# Side-chain replacements in a minibinder against 7,8-dihydroneopterin aldolase

Target, 7,8-dihydroneopterin aldolase from Hyphomicrobiales: MSLPSKVIIEQLELHAYHGWHKHEKEFGQPFTVDIEFDVDIAIEAASDLLQDALDYDAIVTTVRRLFVESRYKLVEAAAATLARGLLEQFPRVDAVHLRIRKLKPPIPERIGAVGVDLRLTRDQL

Starting minibinder, 84 residues: GVQDVIAAMEAGVEYSEEAEEAVEDYIGLKLFLAALQEELQATIDSGDRSSHSIEKIAHLRNLIRRVKKRIRETEVEIMRLAAQ

Structure prediction before any mutation:
């Protein structure tokens, strides 16, 4: 029996150094990352065993490694790298949907955030 | 001062590429400082006394101090470059 689902992490706040401007590269800024994994959870739903479930700690560790420990000029590049890396690290996952937002854009207008909303399927790797 | 240099650039006075880059950096730093100060004030005004909020305030204060220092350094550099 299949149980297609979305496993989610919402509002993961990270301090990272992506950006075009010198101050963004030097000082960093807060970003938020929302993640949805398309994954079948029938096995863990039936077994009720932690070992059968996606490991949230491993997901966050992977995000930190791929997003916080890298530096791109464009949020688009950081997002694409993170999406590909998440699919590579978690082979059970059929697709990933990311929303990445830069909370302090260097723009004089008042803007809540700028960012990228991207979806990547395993077929697109 | 720096405002006079900025006004001259906006009026079409030519400066070195280095001076123009320094002014762009300065403007970016000033916008970033304003955003940090706004975030600090909002965090204080929330009244949240959790350890997370206390750590965020301390982080923001440290970051603001560092950005202000860089702004002062950039002001000096702009005036040096403009005098060439």
């Amino acid at each position: 029996m299949s149980l297609p689902s979305k496993v989610i992490i919402e509002q993961l706040e990270l301090h990272a150094y992506h950006g075009w401007h010198k101050h963004e590269k030097e000082f960093g800024q807060p970003f938020t990352v929302d993640i949805e994994f398309d994954v079948d959870i029938a096995i863990e739903a039936a077994s009720d065993l932690l070992q059968d479930a996606l490991d949230y700690d491993a997901i966050v560790t992977t995000v930190r490694r791929l997003f916080v420990e890298s530096r791109y000029k464009l949020v688009e590049a950081a997002a694409a790298t993170l999406a590909r890396g998440l699919l590579e690290q978690f082979p059970r996952v059929d697709a990933v949907h990311l929303r990445i937002r830069k909370l302090k854009p260097p723009i004089p207008e008042r803007i809540g955030a700028v960012g990228v909303d991207l979806r990547l399927t395993r077929d697109q790797l | 001062g720096v405002q006079d240099v900025i006004a001259a650039m906006e009026a079409g006075v030519e400066y070195s590429e280095e001076a123009e880059e320094a002014v762009e950096d300065y403007i970016g730093l000033k916008l970033f400082l304003a955003a940090l100060q706004e975030e600090l004030q909002a965090t204080i005004d929330s009244g949240d006394r959790s350890s997370h909020s206390i750590e965020k305030i301390a982080h923001l204060r440290n970051l603001i101090r560092r950005v202000k220092k860089r702004i002062r350094e950039t002001e000096v550099e702009i005036m040096r470059l403009a005098a060439q």

Binder helices 2 and 3 face a helical stretch of the target bearing Lys22, His23, Glu26 and Phe27, and helix 2 also reaches the target loop around Lys104. All structures and binding effects are computed rather than measured, and may be mistaken. Each mutant is made from and compared with the template, the best design so far.

## Helix 3 and the target's helical stretch

V67F enlarges binder Val67, which rests against target Phe27 from helix 3. Following this replacement, the target is predicted to be bound worse than by the template. No reliable binding arrangement emerges, possibly because a second ring cannot fit beside Phe27.

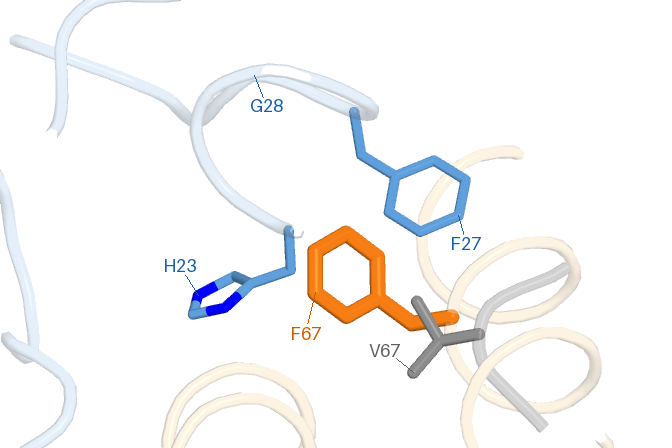
V67F near target His23, Phe27 and Gly28, with the old side chain gray, the new one orange and target residues blue. Throughout, dashed lines are the polar contacts of just the one model drawn; the text follows the consensus of the predictions, so the two can differ.

S51D puts a negative charge at binder Ser51, a helix 3 residue with no lasting target contact. Predicted binding is steady. The aspartate finds no partner either, which probably explains the indifference, and the template keeps its serine.

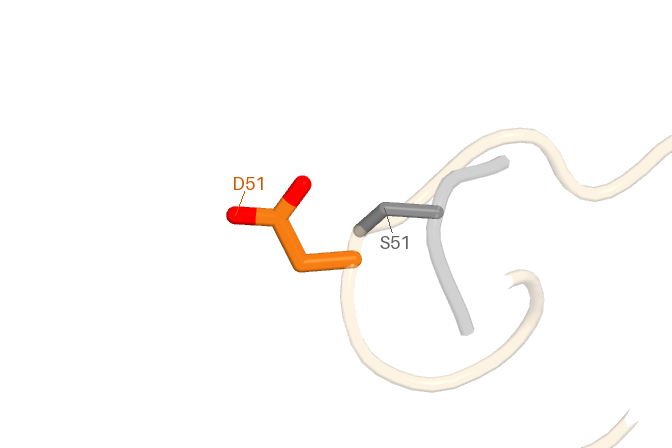
S51D, with no target residue near enough to draw.

F32Q/R66Y replaces binder Phe32, which lies against target His23 and Phe27, and binder Arg66, which also touches Phe27. Set against the template, this mutant is a weaker predicted binder. It cannot be placed on the target with confidence. Trading an aromatic ring for a polar amide is a plausible cause, although the replacements are not separated.

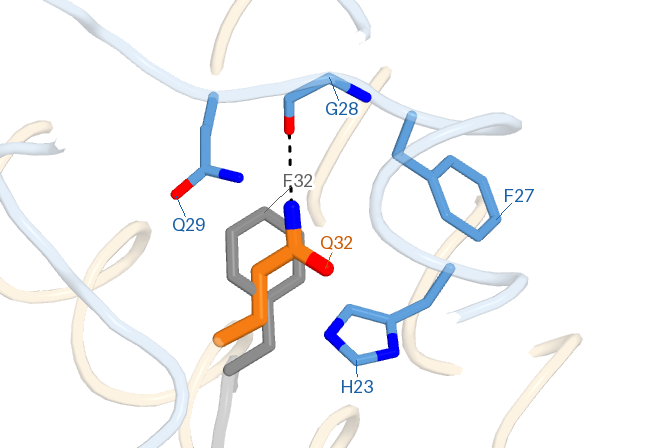
F32Q beside target His23, Phe27, Gly28 and Gln29.

D25W/G28Y adds two rings to helix 2, where binder Asp25 forms a salt bridge with target Lys22 and binder Gly28 grazes target His23. The mutant is expected to associate about as readily as the template and is not retained. The binder shifts, with Trp25 meeting target Lys22, His23 and Phe27, and Tyr28 just reaching target Pro106. Binder Leu36 gains target Leu103 while binder Leu29 loses His23, and such exchanges may cancel out.

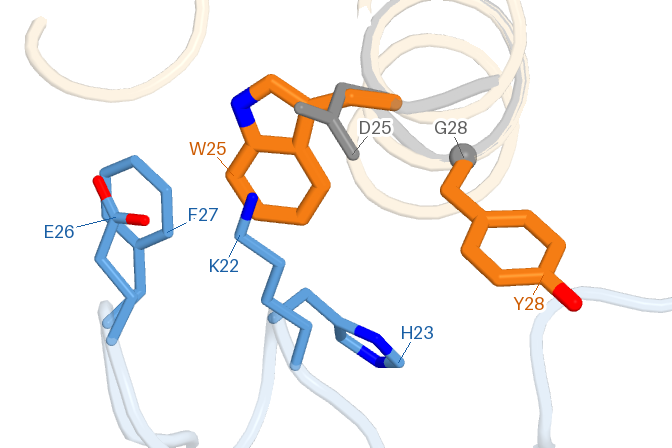
D25W/G28Y with target Lys22, His23, Glu26 and Phe27, the old binder superposed on the new pose.

## Helix 2 opposite target Lys104

A35S adds a hydroxyl to binder Ala35, which touches target Lys104. With this replacement, the target is predicted to be bound better than by the template. Ser35 keeps the contact and hydrogen bonds to Lys104, including through the backbone, while binder Leu31 gains target Pro106. A small hydroxyl probably satisfies the loop's polar groups without crowding them. A35S enters the template.

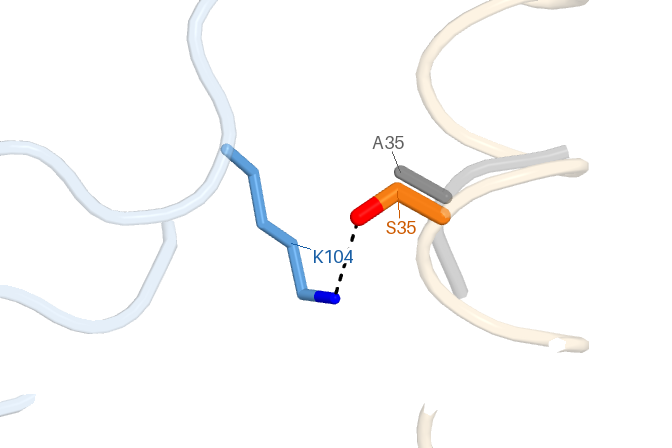
A35S beside target Lys104.

E39Y replaces binder Glu39, which pairs with target Lys104 but sits near the like charge of target Glu13. Computed binding is higher. Tyr39 lies against target Pro30 and Leu103, binder Phe32 and Ser35 also reach Leu103, and binder Glu21 gains a salt bridge to target Lys22. Relieving repulsion and covering nonpolar surface apparently outweigh the lost ion pair. E39Y is carried forward.

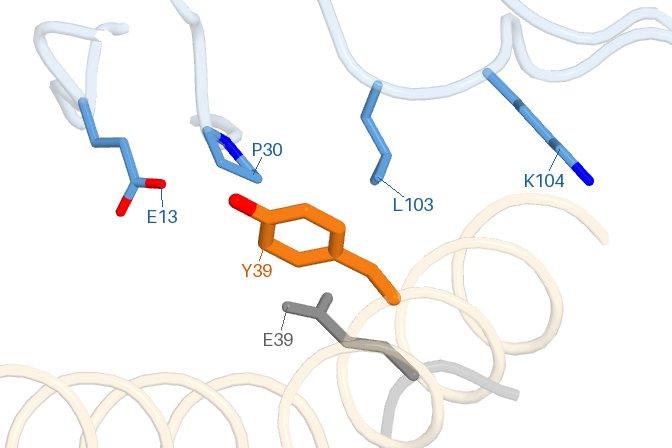
E39Y among target Glu13, Pro30, Leu103 and Lys104.

## Around target Phe27 and Lys22

V67I lengthens binder Val67, still against target Phe27, by one carbon. The mutant is modelled as a binder equivalent to the template and is not adopted. Ile67 keeps the contact, while binder Phe32 trades Phe27 for target Gln29. The position seems to accept a modest aliphatic extension, unlike the earlier ring, without profiting from it.

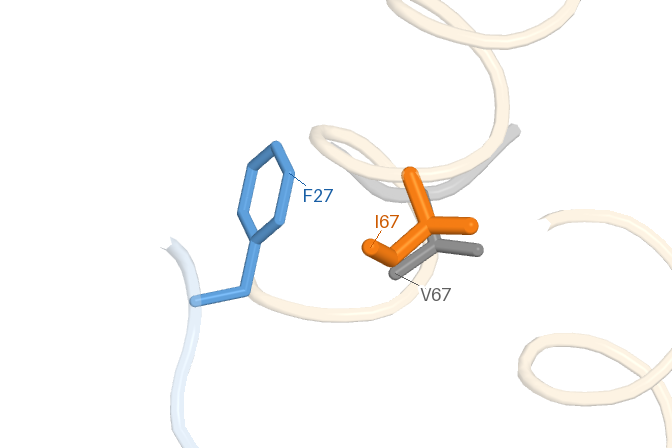
V67I beside target Phe27.

K56R/R70K exchanges two basic residues in helix 3. Binder Lys56 touches and pairs with target Glu13, while binder Arg70 pairs with target Glu26 and leans on Phe27. The mutant is expected to associate less readily than the template. Both salt bridges and the Phe27 contact survive, although Arg56 no longer fits closely against Glu13. Other contacts are gained, so the cause is unclear.

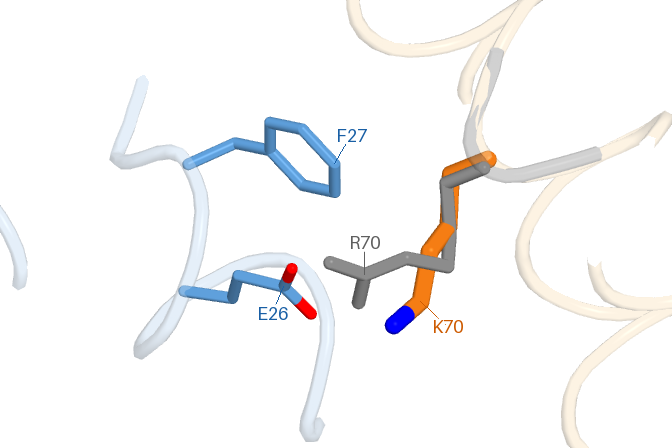
R70K with target Glu26 and Phe27.

D25Y/E38D alters two salt bridges from helix 2, binder Asp25 to target Lys22 and binder Glu38 to target Lys104. The target is predicted to be bound about as well as by the template, which stays unchanged. Tyr25 contacts target Lys22 and His23 and hydrogen bonds to Glu26, whereas the shorter Asp38 has no stable partner. The tyrosine's contacts may offset the lost charge pairs.

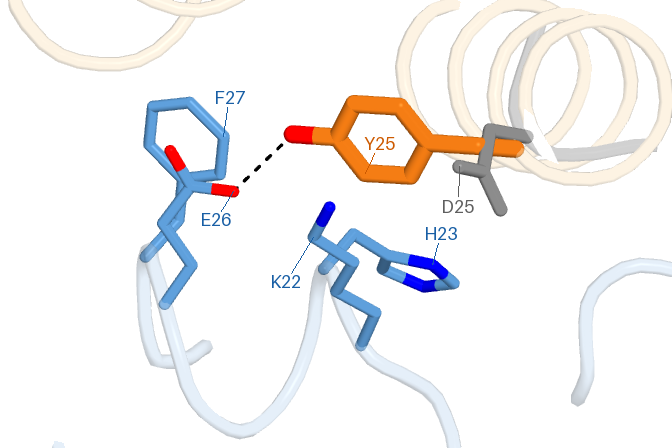
D25Y with target Lys22, His23, Glu26 and Phe27.

D25W, now alone, again replaces the binder aspartate paired with target Lys22. Predicted binding is lower. Trp25 rests on target Lys22 and His23, but Lys22 loses its salt bridges to both binder Asp25 and Glu21. The ring's contacts seem not to repay that loss here. The earlier aromatic mutants had second replacements and additionally reached target Phe27 or Glu26, which may have compensated.

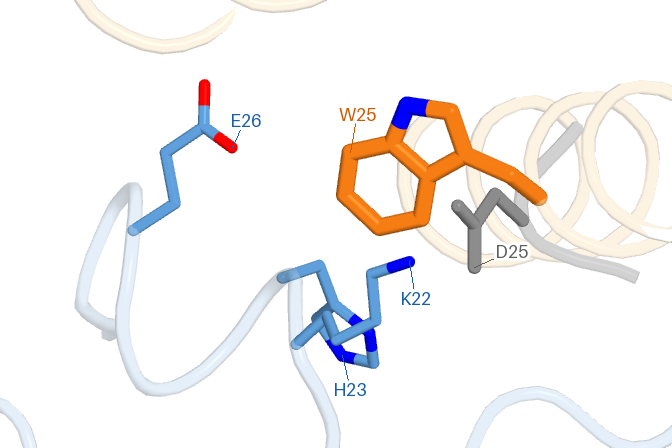
D25W near target Lys22, His23 and Glu26.

## The proline-rich loop and the aromatic patch

L31V/S35E shortens binder Leu31, which contacts target Pro106 and Ile107, and enlarges binder Ser35, which contacts target Leu103. Against the template, this is a weaker predicted binder. Val31 retains only Pro106, while Glu35 extends along target Leu103 through Pro106. Either the lost nonpolar contact or a carboxylate pressed against a largely nonpolar loop could be responsible.

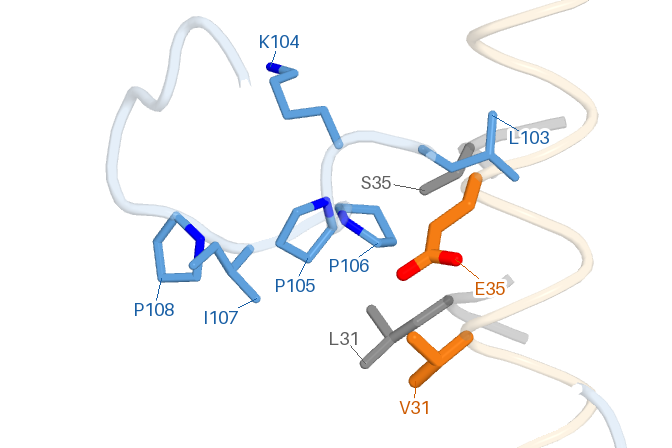
L31V/S35E along the target segment from Leu103 to Pro108.

R70S truncates binder Arg70, the partner of target Glu26 and Phe27. The mutant is expected to associate as readily as the template, which keeps its arginine. Ser70 still touches Phe27 but forms no salt bridge. That ion pair therefore seems to contribute little, as is common where water competes for the charges.

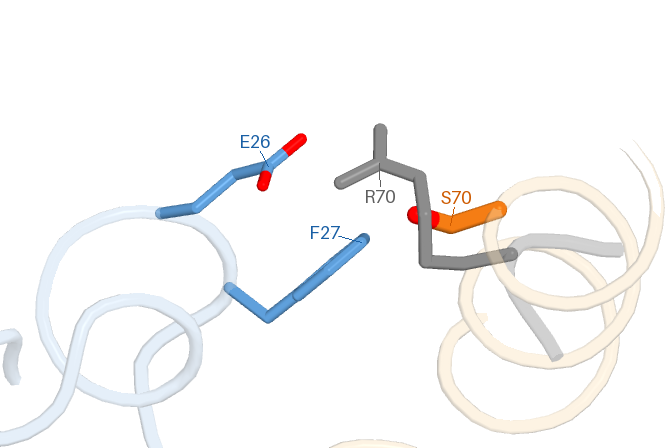
R70S beside target Glu26 and Phe27.

L29F/F32Y changes binder Leu29, which only brushes target His23 and Phe27, and binder Phe32, which sits against both and against target Leu103. After these replacements, the target is predicted to be bound worse than by the template. Phe29 engages His23 and Phe27, and Tyr32 keeps its partners while hydrogen bonding to the backbone of target Gly28. Crowding or the cost of burying a hydroxyl may outweigh these gains, but the contacts do not settle it.

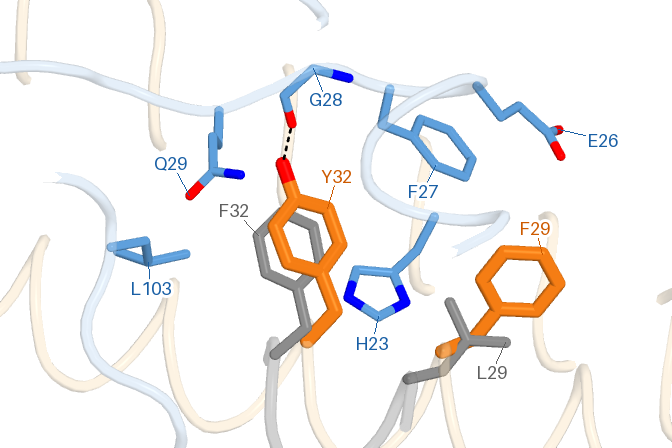
L29F/F32Y with target His23, Glu26, Phe27, Gly28, Gln29 and Leu103.

## Along helices 2 and 3

G28L/A42S replaces binder Gly28, in glancing contact with target His23 and Pro106, and binder Ala42, which has no consistent partner. Computed binding is higher. Leu28 reaches target His21, while Ser42 remains unengaged. Leucine plausibly fills a gap and steadies helix 2 better than glycine, though its effect is not isolated. Both replacements join the template.

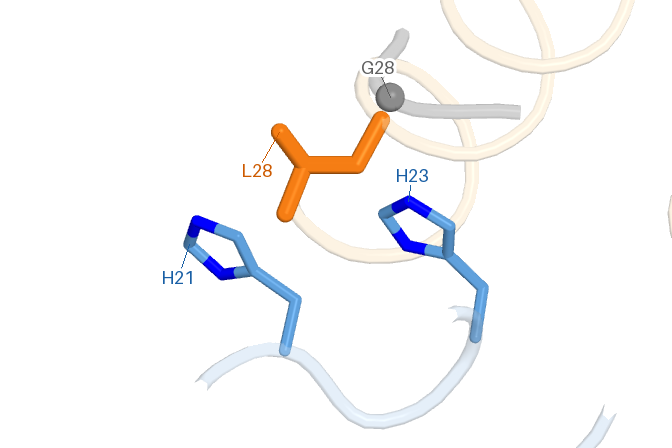
G28L near target His21 and His23.

A34R places a long, positive side chain at binder Ala34, which sits against target Pro106. Relative to the template, the mutant is a weaker predicted binder. Arg34 hydrogen bonds to the backbone of target Ile107 and Pro108 but also lies against target Arg110. Repulsion between the arginines probably costs more than the hydrogen bonds return.

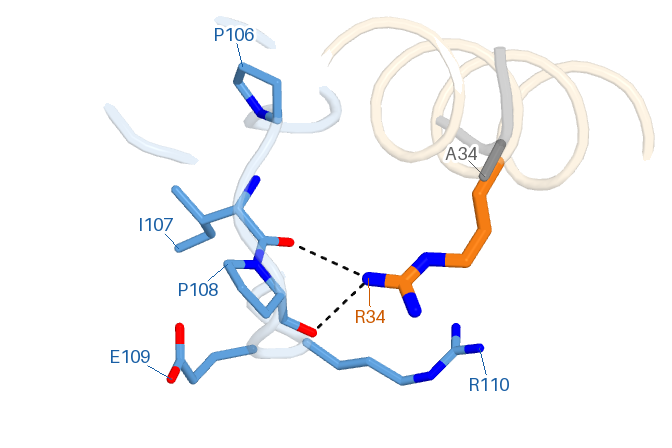
A34R beside the target segment from Pro106 to Arg110.

L63E/R70Q alters two helix 3 neighbours of target Phe27, binder Leu63 and Arg70, the latter also paired with target Glu26. The mutant is expected to associate far less readily than the template, and no dependable complex is obtained. Since serine is tolerated at position 70, suspicion falls on the charge of Glu63 beside the target ring, though Gln70 may contribute.

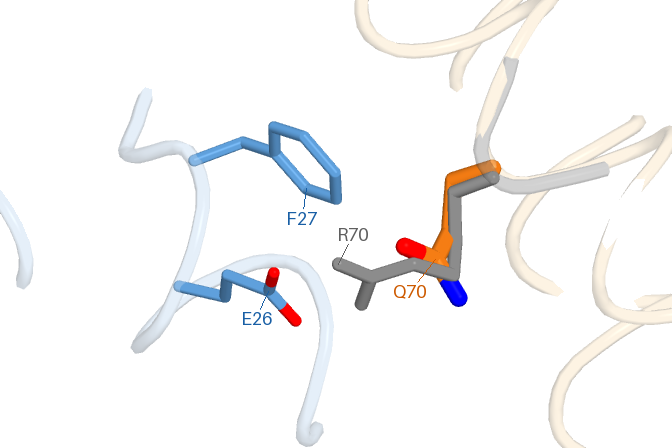
R70Q with target Glu26 and Phe27.

E20R/R65K changes binder Glu20 in helix 2 and Arg65 in helix 3, neither in regular contact with the target. The target is predicted to be bound as well as by the template. The new side chains also stay clear of it, which likely explains the result, and neither is kept.

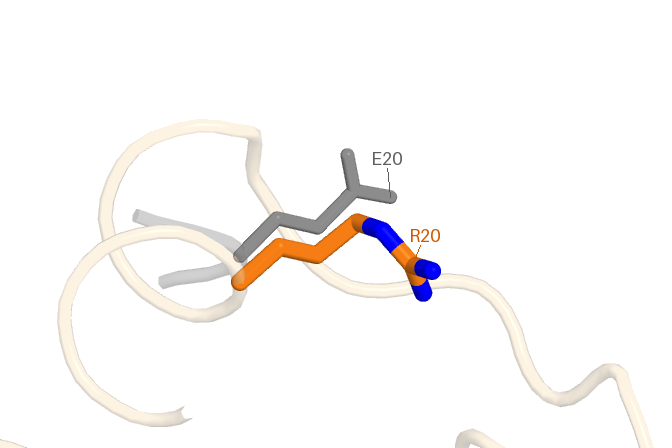
E20R, with no target residue within drawing range.

## What the target asks of a binder

The best design carries G28L/A35S/E39Y/A42S. It is predicted to bind far better than the starting design, with a confidently modelled interface.

Its sequence: GVQDVIAAMEAGVEYSEEAEEAVEDYILLKLFLASLQEYLQSTIDSGDRSSHSIEKIAHLRNLIRRVKKRIRETEVEIMRLAAQ

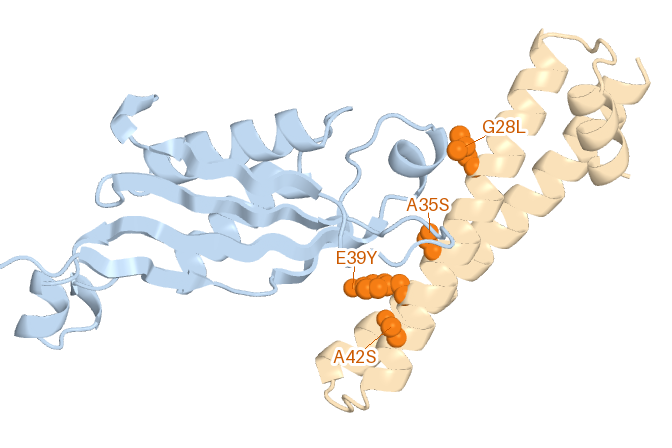
The whole final complex, with the target pale blue, the binder pale orange and side chains that differ from the start as orange spheres.

The predictions favor nonpolar cover for two target patches. Target Phe27 is surrounded by binder Phe32, Leu63 and Val67, where isoleucine also serves, together with Arg66 and Arg70. Target Leu103 is met by binder Phe32, Ser35, Leu36 and Tyr39, whose ring also covers target Pro30 and is preferred to an acid. Along the loop, the favored binder residues are a small hydrogen-bonding serine at 35 for the backbone of target Lys104, and Leu31 and Ala34 against target Pro106. Binder Leu28, introduced together with Ser42, extends the interface to target His21.

Polar contacts complete the site, with binder Asp25, Lys56, His59 and Arg70 meeting target Lys22, Glu13, His15 and Glu26, respectively. The last of these pairs appears dispensable.

The predictions disfavor phenylalanine at binder position 67, arginine at 34 and tryptophan alone at 25. Less directly, the double mutants argue against acids at 35 or 63, against replacing Phe32 and against swapping the basic residues at 56 and 70. Added contacts do not by themselves raise predicted binding, which seems to depend on matching the size and charge of each side chain to the surface it meets.